A binder to the helical face of the plasmid stabilization protein from Hyphomicrobiales has to satisfy two kinds of chemistry. Aromatic and aliphatic side chains offer surface to bury, but they lie among charged groups that are costly to remove from water without a partner. Mutants of a 79-residue minibinder were compared at this site, each against the best design up to that point, termed the working design. All structures and effects on binding were predicted by computation, and none was measured in an experiment.

Target sequence: MTKAIVYSSRAREDVLDIWYWIAKNSGLSTADKIIEQIENRISRLADHPEMGPARPDIAETARMLVVERWLVLYATDGDAVRVVRVVDGVVDLRRVGWDV

Starting binder sequence: NEEERRPEAKLSDEELRALAKRFIKWGPEKAEEAKDYENARRIARDFLSELKKKRGLRLPEKYVDRFAELLMEEVKKAQ

Computed backbone of the complex, before any changes:
């Protein structure tokens, strides 16, 4: 059964921030392509919510999907995949908040 | 190198439009309230203030009106 993809408010801010910084540094076309790649990989979670390995060190229900240099932190429940954060892989994960 | 010297306070109209498009898609759900100009200006002002606060990007007040117009256009397209 296909799950709905739901982005948290913080995850939406994360995506917009990523797009903006890539656009400044590499141009609009590159920013759009990278965000589209992230979005497309996240969309696969609708049918395959277990694609990202479990990360109980972050939170009991946390999973992490790697998309190029980006980390997608998400959780699943019965009807939804909840994208919690989308962060640069060089970010110190100890500072990443978990607020589903 | 003009990219390295480019002031953070200057965005082309193309860049503003791209930003508005992404803001409607990825921004807060209140972005859909940009259906009228007064709400769109309020939303634009809040967002540009957040860019200044979080990223040090100081945009002139004239960008508020233009960004508001672009937000309204993108909301209409999304409907």
């Amino acid at each position: 059964m296909t799950k709905a993809i739901v982005y948290s408010s913080r995850a939406r801010e994360d995506v917009l921030d990523i797009w903006y910084w890539i656009a400044k540094n590499s141009g609009l076309s590159t920013a759009d392509k990278i965000i589209e790649q992230i979005e497309n990989r996240i969309s696969r979670l609708a049918d395959h919510p277990e694609m990202g390995p479990a990360r109980p060190d972050i939170a009991e229900t946390a999973r992490m999907l790697v998309v190029e240099r980006w980390l997608v932190l998400y959780a699943t429940d019965g009807d939804a995949v909840r994208v919690v954060r989308v962060v640069d892989g060089v970010v110190d994960l100890r500072r990443v908040g978990w607020d589903v | 190198n003009e990219e390295e010297r480019r002031p953070e306070a200057k965005l082309s109209d193309e860049e503003l439009r791209a930003l508005a498009k992404r803001f409607i898609k990825w921004g807060p759900e209140k972005a859909e309230e940009a259906k009228d100009y007064e709400n769109a200006r309020r939303i634009a002002r809040d967002f540009l203030s957040e860019l200044k606060k979080k990223r040090g990007l100081r945009l002139p007040e004239k960008y508020v009106d233009r960004f508001a117009e672009l937000l309204m256009e993108e909301v209409k397209k999304a409907q």

## Mutant 1: Trp26Phe

Trp26, in the binder's first helix, lay against target Tyr7, Val15, Leu16, Ile35 and Glu39. With phenylalanine in its place, predicted binding was reduced, and the starting design was retained. The mutant could not be placed reliably on the target, so no contacts were available to explain the loss.

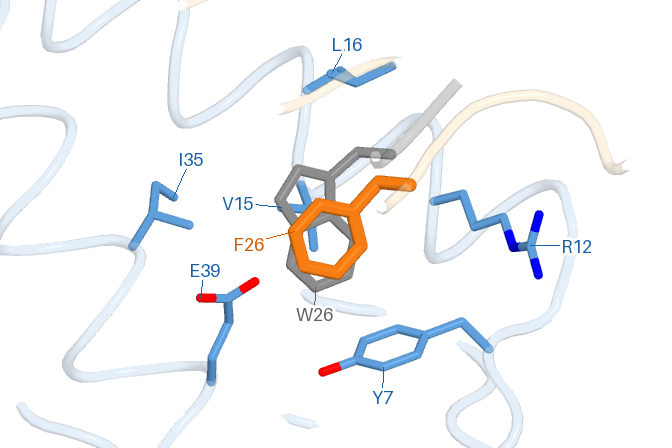
Trp26Phe, with the old side chain in gray, the new one in orange, and target Tyr7, Arg12, Val15, Leu16, Ile35 and Glu39 in blue. Dashes in these pictures mark polar contacts in a single prediction; the description keeps to bonds found in a majority of the models.

## Mutant 2: Gly27Phe

Phenylalanine replaced Gly27, a binder loop residue that only grazed target Arg12. Computed binding went up, and Gly27Phe entered the working design. The new ring rested on Arg12, probably burying surface that glycine could not reach. Contacts also shifted farther away, where binder Lys10 and Glu15 engaged target Lys24.

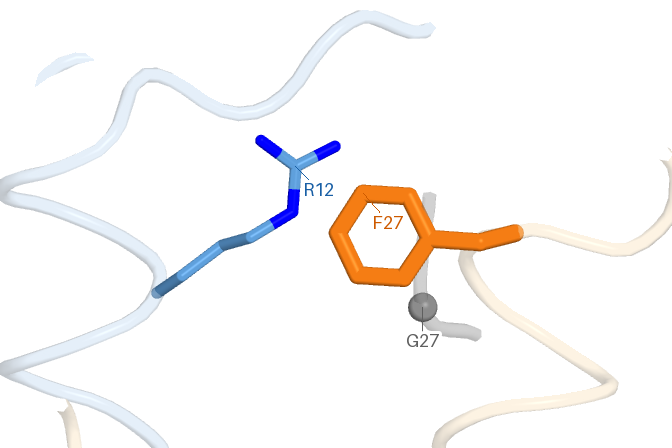
Gly27Phe beside target Arg12, with the old binder superimposed on the new pose.

## Mutant 3: Ala18Glu

Ala18, in the binder's first helix, touched target Trp19 and was changed to glutamate. This mutant was predicted to bind more tightly and became the working design. Glu18 reached both Trp19 and Leu28 of the target. Its longer side chain may have covered more of this nonpolar patch, with binder Arg22, one helical turn away, offsetting its charge.

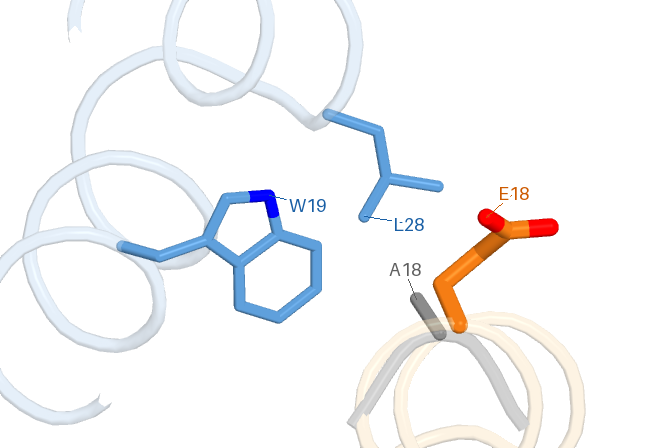
Ala18Glu with target Trp19 and Leu28, the old binder overlaid on the new pose.

## Mutant 4: Arg22Thr and Arg55His

Two binder arginines were replaced together. Arg22 in the first helix had contacted target Trp19 and paired with Asp32, while Arg55 in the third helix had contacted target Trp21 and paired with Asp17. Predicted binding improved, and both substitutions were carried forward. Thr22 sat against target Leu16 and Trp19, and His55 against target Asp17 and Tyr20. Compact packing may have outweighed the lost salt bridges, although neither substitution could be credited alone.

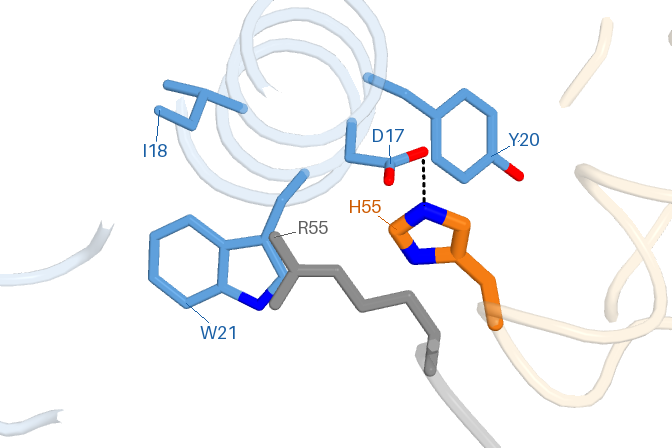
Arg55His among target Asp17, Ile18, Tyr20 and Trp21.

## Mutant 5: Trp26Asp

Aspartate replaced binder Trp26, which now held its original contacts along with packing and a backbone hydrogen bond to target Arg12. Computed binding fell sharply, so tryptophan stayed. No dependable pose emerged, but a short carboxylate would be expected to suit neither the target's nonpolar side chains here nor its nearby Glu39.

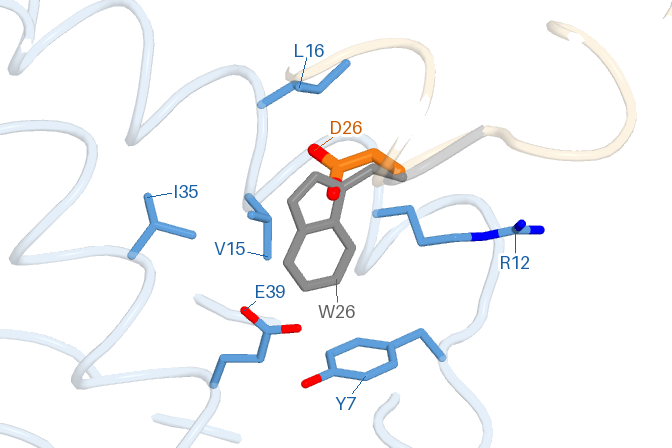
Trp26Asp overlaid on the earlier design's pose, with target Tyr7, Arg12, Val15, Leu16, Ile35 and Glu39.

## Mutant 6: Glu18Ala

Binder Glu18, which touched target Trp19 and Leu28 and lay near Asp32, was returned to alanine. Predicted binding was improved, and the reversion was adopted. Ala18 kept both packing partners without bringing a negative charge close to Asp32. The preference at this position had thus reversed, plausibly because binder Arg22 was no longer present to compensate the two acids.

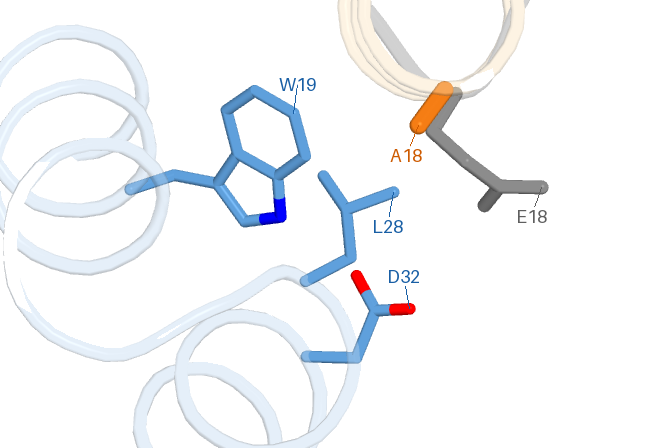
Glu18Ala near target Trp19, Leu28 and Asp32.

## Mutant 7: Phe27Asp

Phe27 in the binder loop, by now in contact with target Arg12, Glu13 and Leu16, was changed to aspartate. The mutant was predicted to bind far more weakly and was set aside. Asp27 formed a salt bridge with Arg12, but the ring's packing disappeared, as did that of binder Trp26 on the same arginine. An ion pair was apparently a poor exchange for this covered surface.

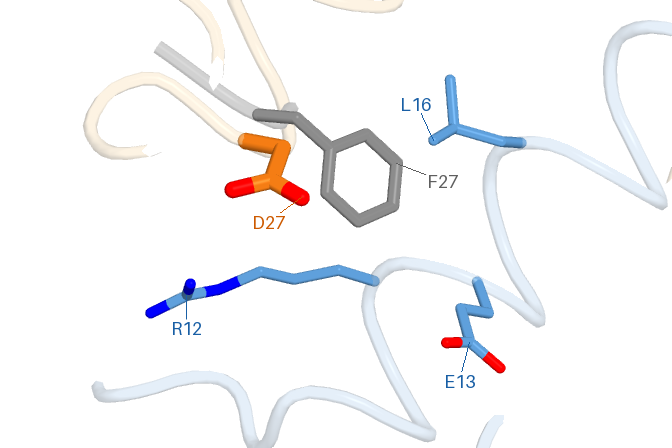
Phe27Asp with target Arg12, Glu13 and Leu16.

## Mutant 8: Thr22Trp and Trp26Val

Binder Thr22, against target Leu16 and Trp19, became tryptophan, while binder Trp26, against target Tyr7, Arg12, Val15, Ile35 and Glu39, became valine. Computed binding dropped steeply, and neither substitution was kept. The bound arrangement was uncertain. Crowding at position 22 and lost reach at position 26 were both plausible causes and could not be separated.

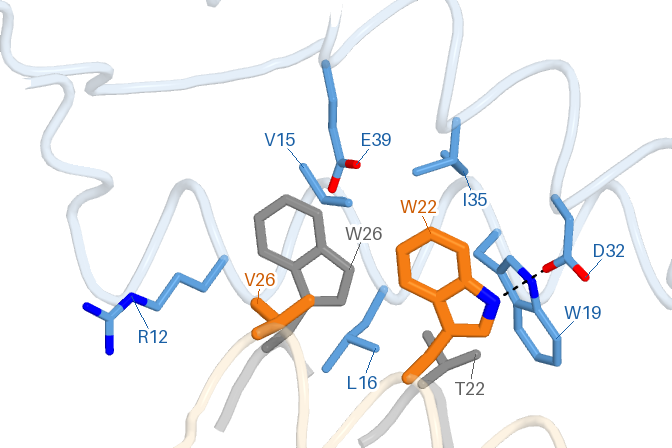
Thr22Trp and Trp26Val with target Arg12, Val15, Leu16, Trp19, Asp32, Ile35 and Glu39.

## Mutant 9: Trp26Leu

Leucine took the place of binder Trp26 in the site lined by target Tyr7, Arg12, Val15, Ile35 and Glu39. Predicted binding was essentially unchanged, and the working design kept tryptophan. Leu26 preserved the backbone hydrogen bond to Arg12 and nestled against target Val15 and Leu16. A smaller nonpolar group could evidently serve, although the earlier phenylalanine result suggested that shape or the surrounding sequence also mattered.

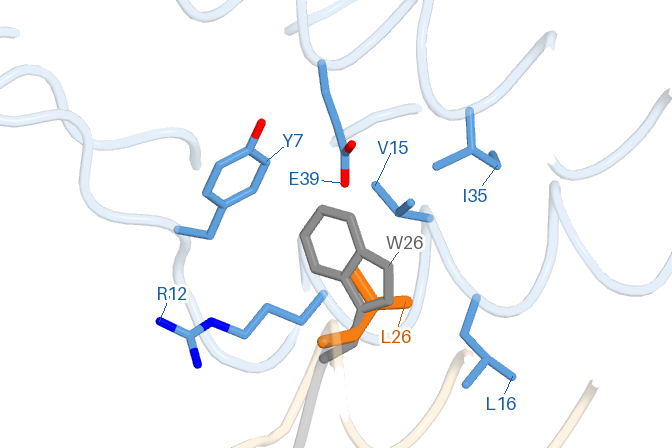
Trp26Leu amid target Tyr7, Arg12, Val15, Leu16, Ile35 and Glu39.

## Mutant 10: Thr22Tyr

Tyrosine was substituted for binder Thr22, which rested on target Leu16 and Trp19. Predicted binding was greatly reduced, and threonine remained. Tyr22 touched target Val15 and Trp19, while binder Phe27 lost contact with target Glu13 and Leu16. The bulky ring probably disturbed the fit of the neighboring loop.

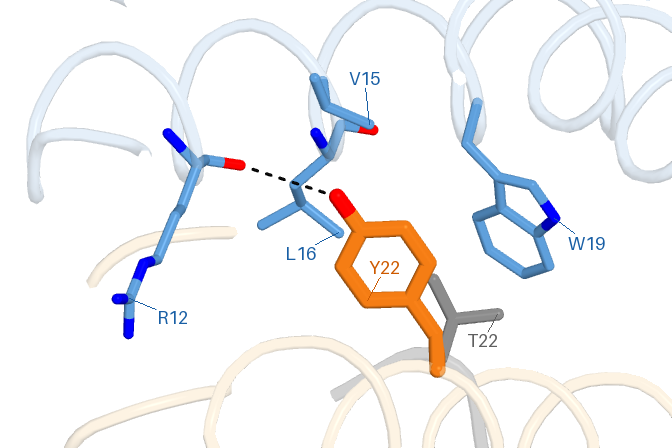
Thr22Tyr with target Arg12, Val15, Leu16 and Trp19.

## Mutant 11: Thr22Leu

The same binder threonine, adjoining target Leu16 and Trp19, was changed to leucine. Computed binding went down, and the substitution was dropped. Leu22 met the same two residues, but binder His55 no longer packed against target Asp17. Together with the tyrosine result, this suggested that a small residue at position 22 let the helices seat better.

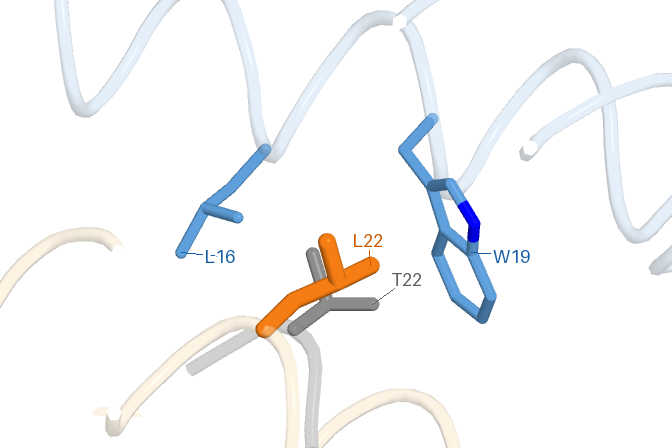
Thr22Leu beside target Leu16 and Trp19.

## Mutant 12: Leu57Ser

Leu57, in the loop after the binder's third helix, leaned on target Tyr20 and was replaced by serine. There was no appreciable change in predicted binding, and the working design stood. Ser57 made only a glancing contact with Tyr20, implying that the leucine's packing had contributed little.

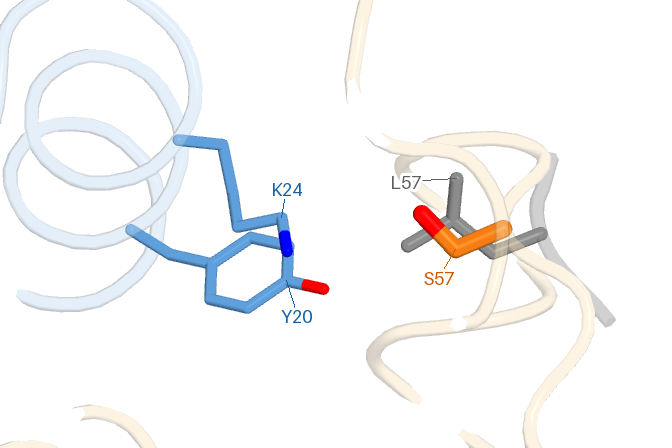
Leu57Ser near target Tyr20 and Lys24.

## Mutant 13: Leu51Arg

Arginine replaced binder Leu51, a third-helix residue that also touched target Tyr20. The mutant was predicted to bind much more weakly and was discarded. Arg51 formed a salt bridge with target Asp17 but gave up the tyrosine contact. As at position 27, a new charge pair seemed unable to repay the loss of nonpolar packing.

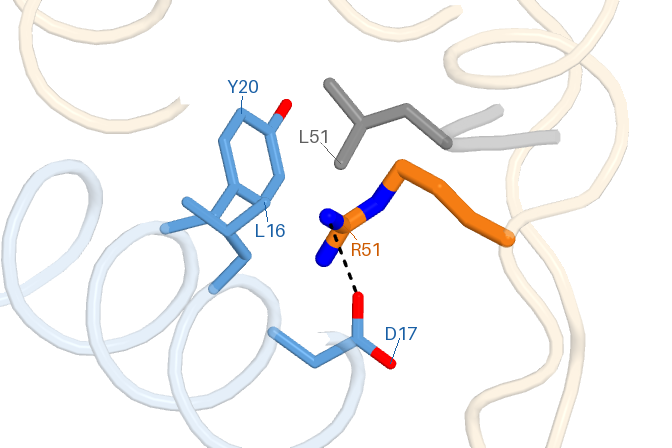
Leu51Arg with target Leu16, Asp17 and Tyr20.

## Mutant 14: Glu14Val and Leu19Phe

In the binder's first helix, Glu14, which contacted target Leu28, became valine, and Leu19, which contacted target Trp19, became phenylalanine. Predicted binding was reduced, so both original residues stayed. Val14 scarcely reached Leu28, whereas Phe19 still met the tryptophan. Binder His55 also lost its packing and hydrogen bond with target Asp17, suggesting a wider shift that either substitution could have caused.

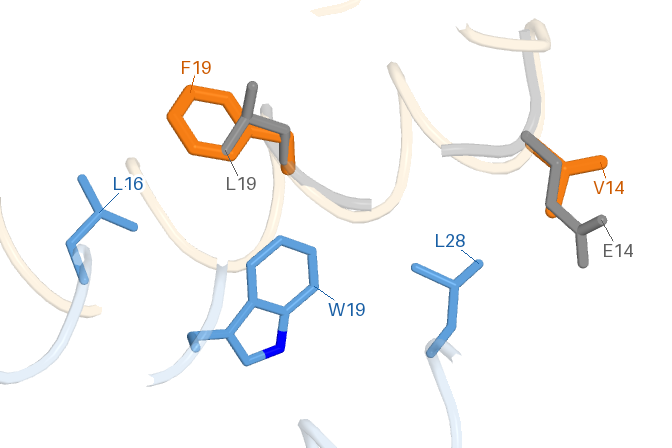
Glu14Val and Leu19Phe with target Leu16, Trp19 and Leu28.

## Mutant 15: Trp26Arg

Binder Trp26, whose contacts included target Tyr7, Val15, Ile35 and Glu39, was changed to arginine. Computed binding went down by a large margin, and the mutant was not retained. Arg26 kept the backbone hydrogen bond to target Arg12, touched Val15 and Leu16, and paired with Glu39, while binder Lys25 lost its own bridge to that glutamate. The likely net effect was to exchange one salt bridge for another while placing a charge in a largely nonpolar site.

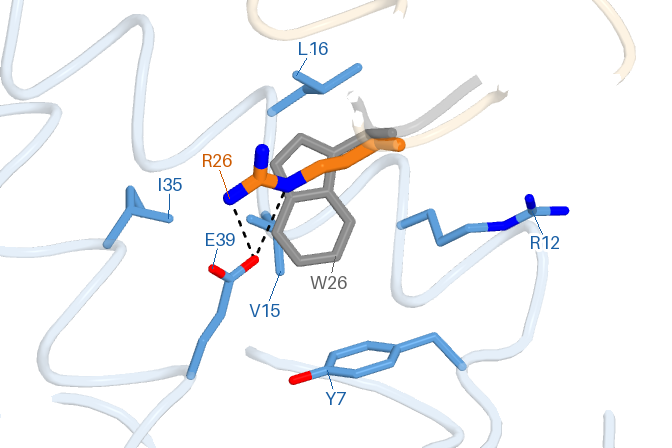
Trp26Arg among target Tyr7, Arg12, Val15, Leu16, Ile35 and Glu39.

## Mutant 16: Trp26Gln

Glutamine was placed where binder Trp26 met target Tyr7, Arg12, Val15, Ile35 and Glu39. Weaker binding was predicted, leaving the working design as it was. Gln26 formed hydrogen bonds with Arg12 and Glu39 and lay against Arg12 and Val15. Since leucine had been tolerated, the cost of stripping water from the amide was a likelier explanation than size alone.

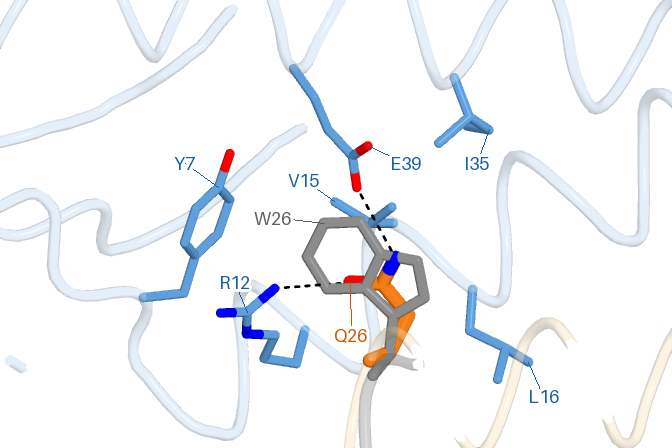
Trp26Gln with target Tyr7, Arg12, Val15, Leu16, Ile35 and Glu39.

## Mutant 17: Lys54Leu

Lys54, in the binder's third helix, formed salt bridges with target Glu13 and Asp17. Changing it to leucine reduced predicted binding, and lysine was kept. Leu54 touched Asp17 but could balance neither acid, and binder Glu50 now lay close to the like-charged Glu13. This part of the target appeared to favor a positive partner.

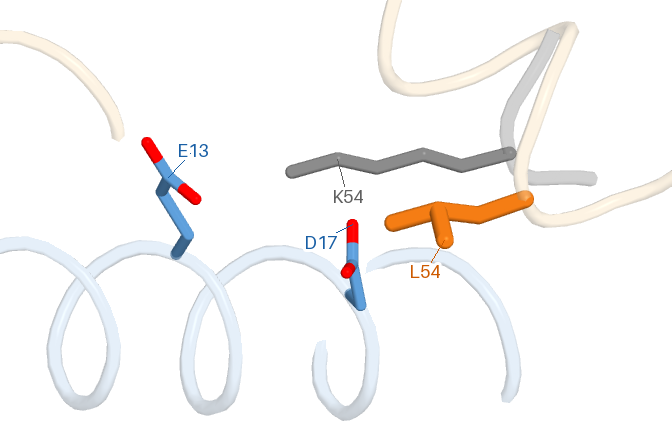
Lys54Leu opposite target Glu13 and Asp17.

## Mutant 18: Ala18Leu and Leu51Trp

Binder Ala18, against target Trp19 and Leu28, was enlarged to leucine, and binder Leu51, against target Tyr20, to tryptophan. A large fall in computed binding followed, and neither substitution was adopted. Both new side chains kept the same partners, but binder Thr22 lost contact with target Trp19. The added bulk may have held the surfaces apart, though the share of each substitution was unknown.

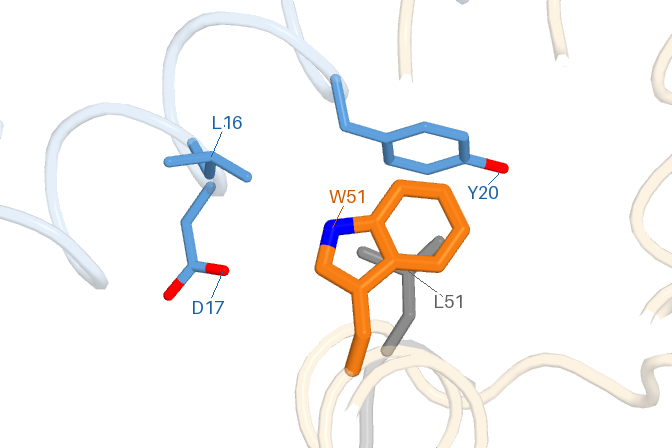
Leu51Trp near target Leu16, Asp17 and Tyr20.

## Mutant 19: Lys52Leu

Leucine replaced Lys52, a residue of the binder's third helix with no persistent target contact. The mutant was predicted to bind more tightly and became the working design. Leu52 settled against target Tyr20, which also gained binder Leu11 as a partner while losing Leu57. Better nonpolar enclosure of the tyrosine ring probably accounted for the gain.

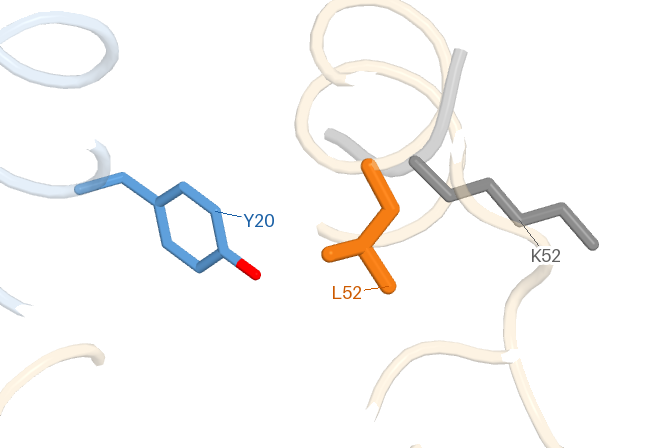
Lys52Leu beside target Tyr20.

## The resulting design and the target's preferences

Mutant 19 was the best design overall. It differed from the start by Arg22Thr, Gly27Phe, Lys52Leu and Arg55His, and was predicted to bind far more tightly, through a confidently modelled interface.

Final binder sequence: NEEERRPEAKLSDEELRALAKTFIKWFPEKAEEAKDYENARRIARDFLSELLKKHGLRLPEKYVDRFAELLMEEVKKAQ

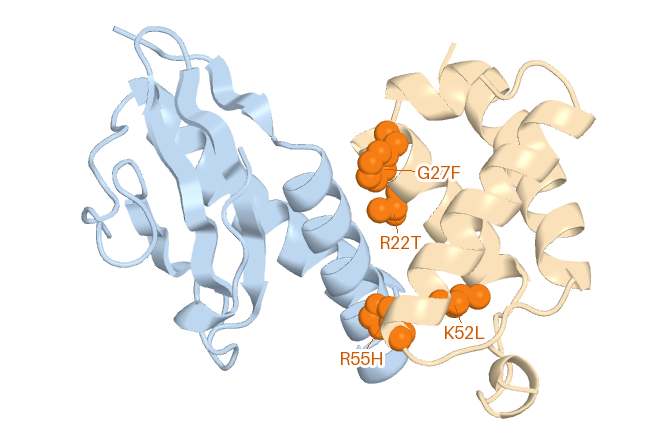
The whole final complex, with the target in pale blue, the binder in pale orange, and side chains that differ from the start as orange spheres.

The predictions favored a binder with two well-fitted nonpolar groups. In one, tryptophan at position 26 met target Tyr7, Arg12, Val15, Leu16, Ile35 and Glu39, with leucine the only replacement tried that matched it, while phenylalanine at 27 covered target Arg12, Glu13 and Leu16. In the other, binder leucines at 51 and 52 joined His55 around target Tyr20, and leucine at 57 appeared dispensable. Opposite target Trp19, small residues were preferred, with threonine at 22 and, in that setting, alanine at 18. Positive charge was favored at 54, facing target Glu13 and Asp17.

The predictions argued against polar or charged residues at binder position 26, bulky replacements for Thr22, and an uncompensated acid at 18 near target Asp32. They also disfavored giving up nonpolar packing at 26, 27 or 51 for a salt bridge, an exchange that greatly reduced computed binding at each of these positions.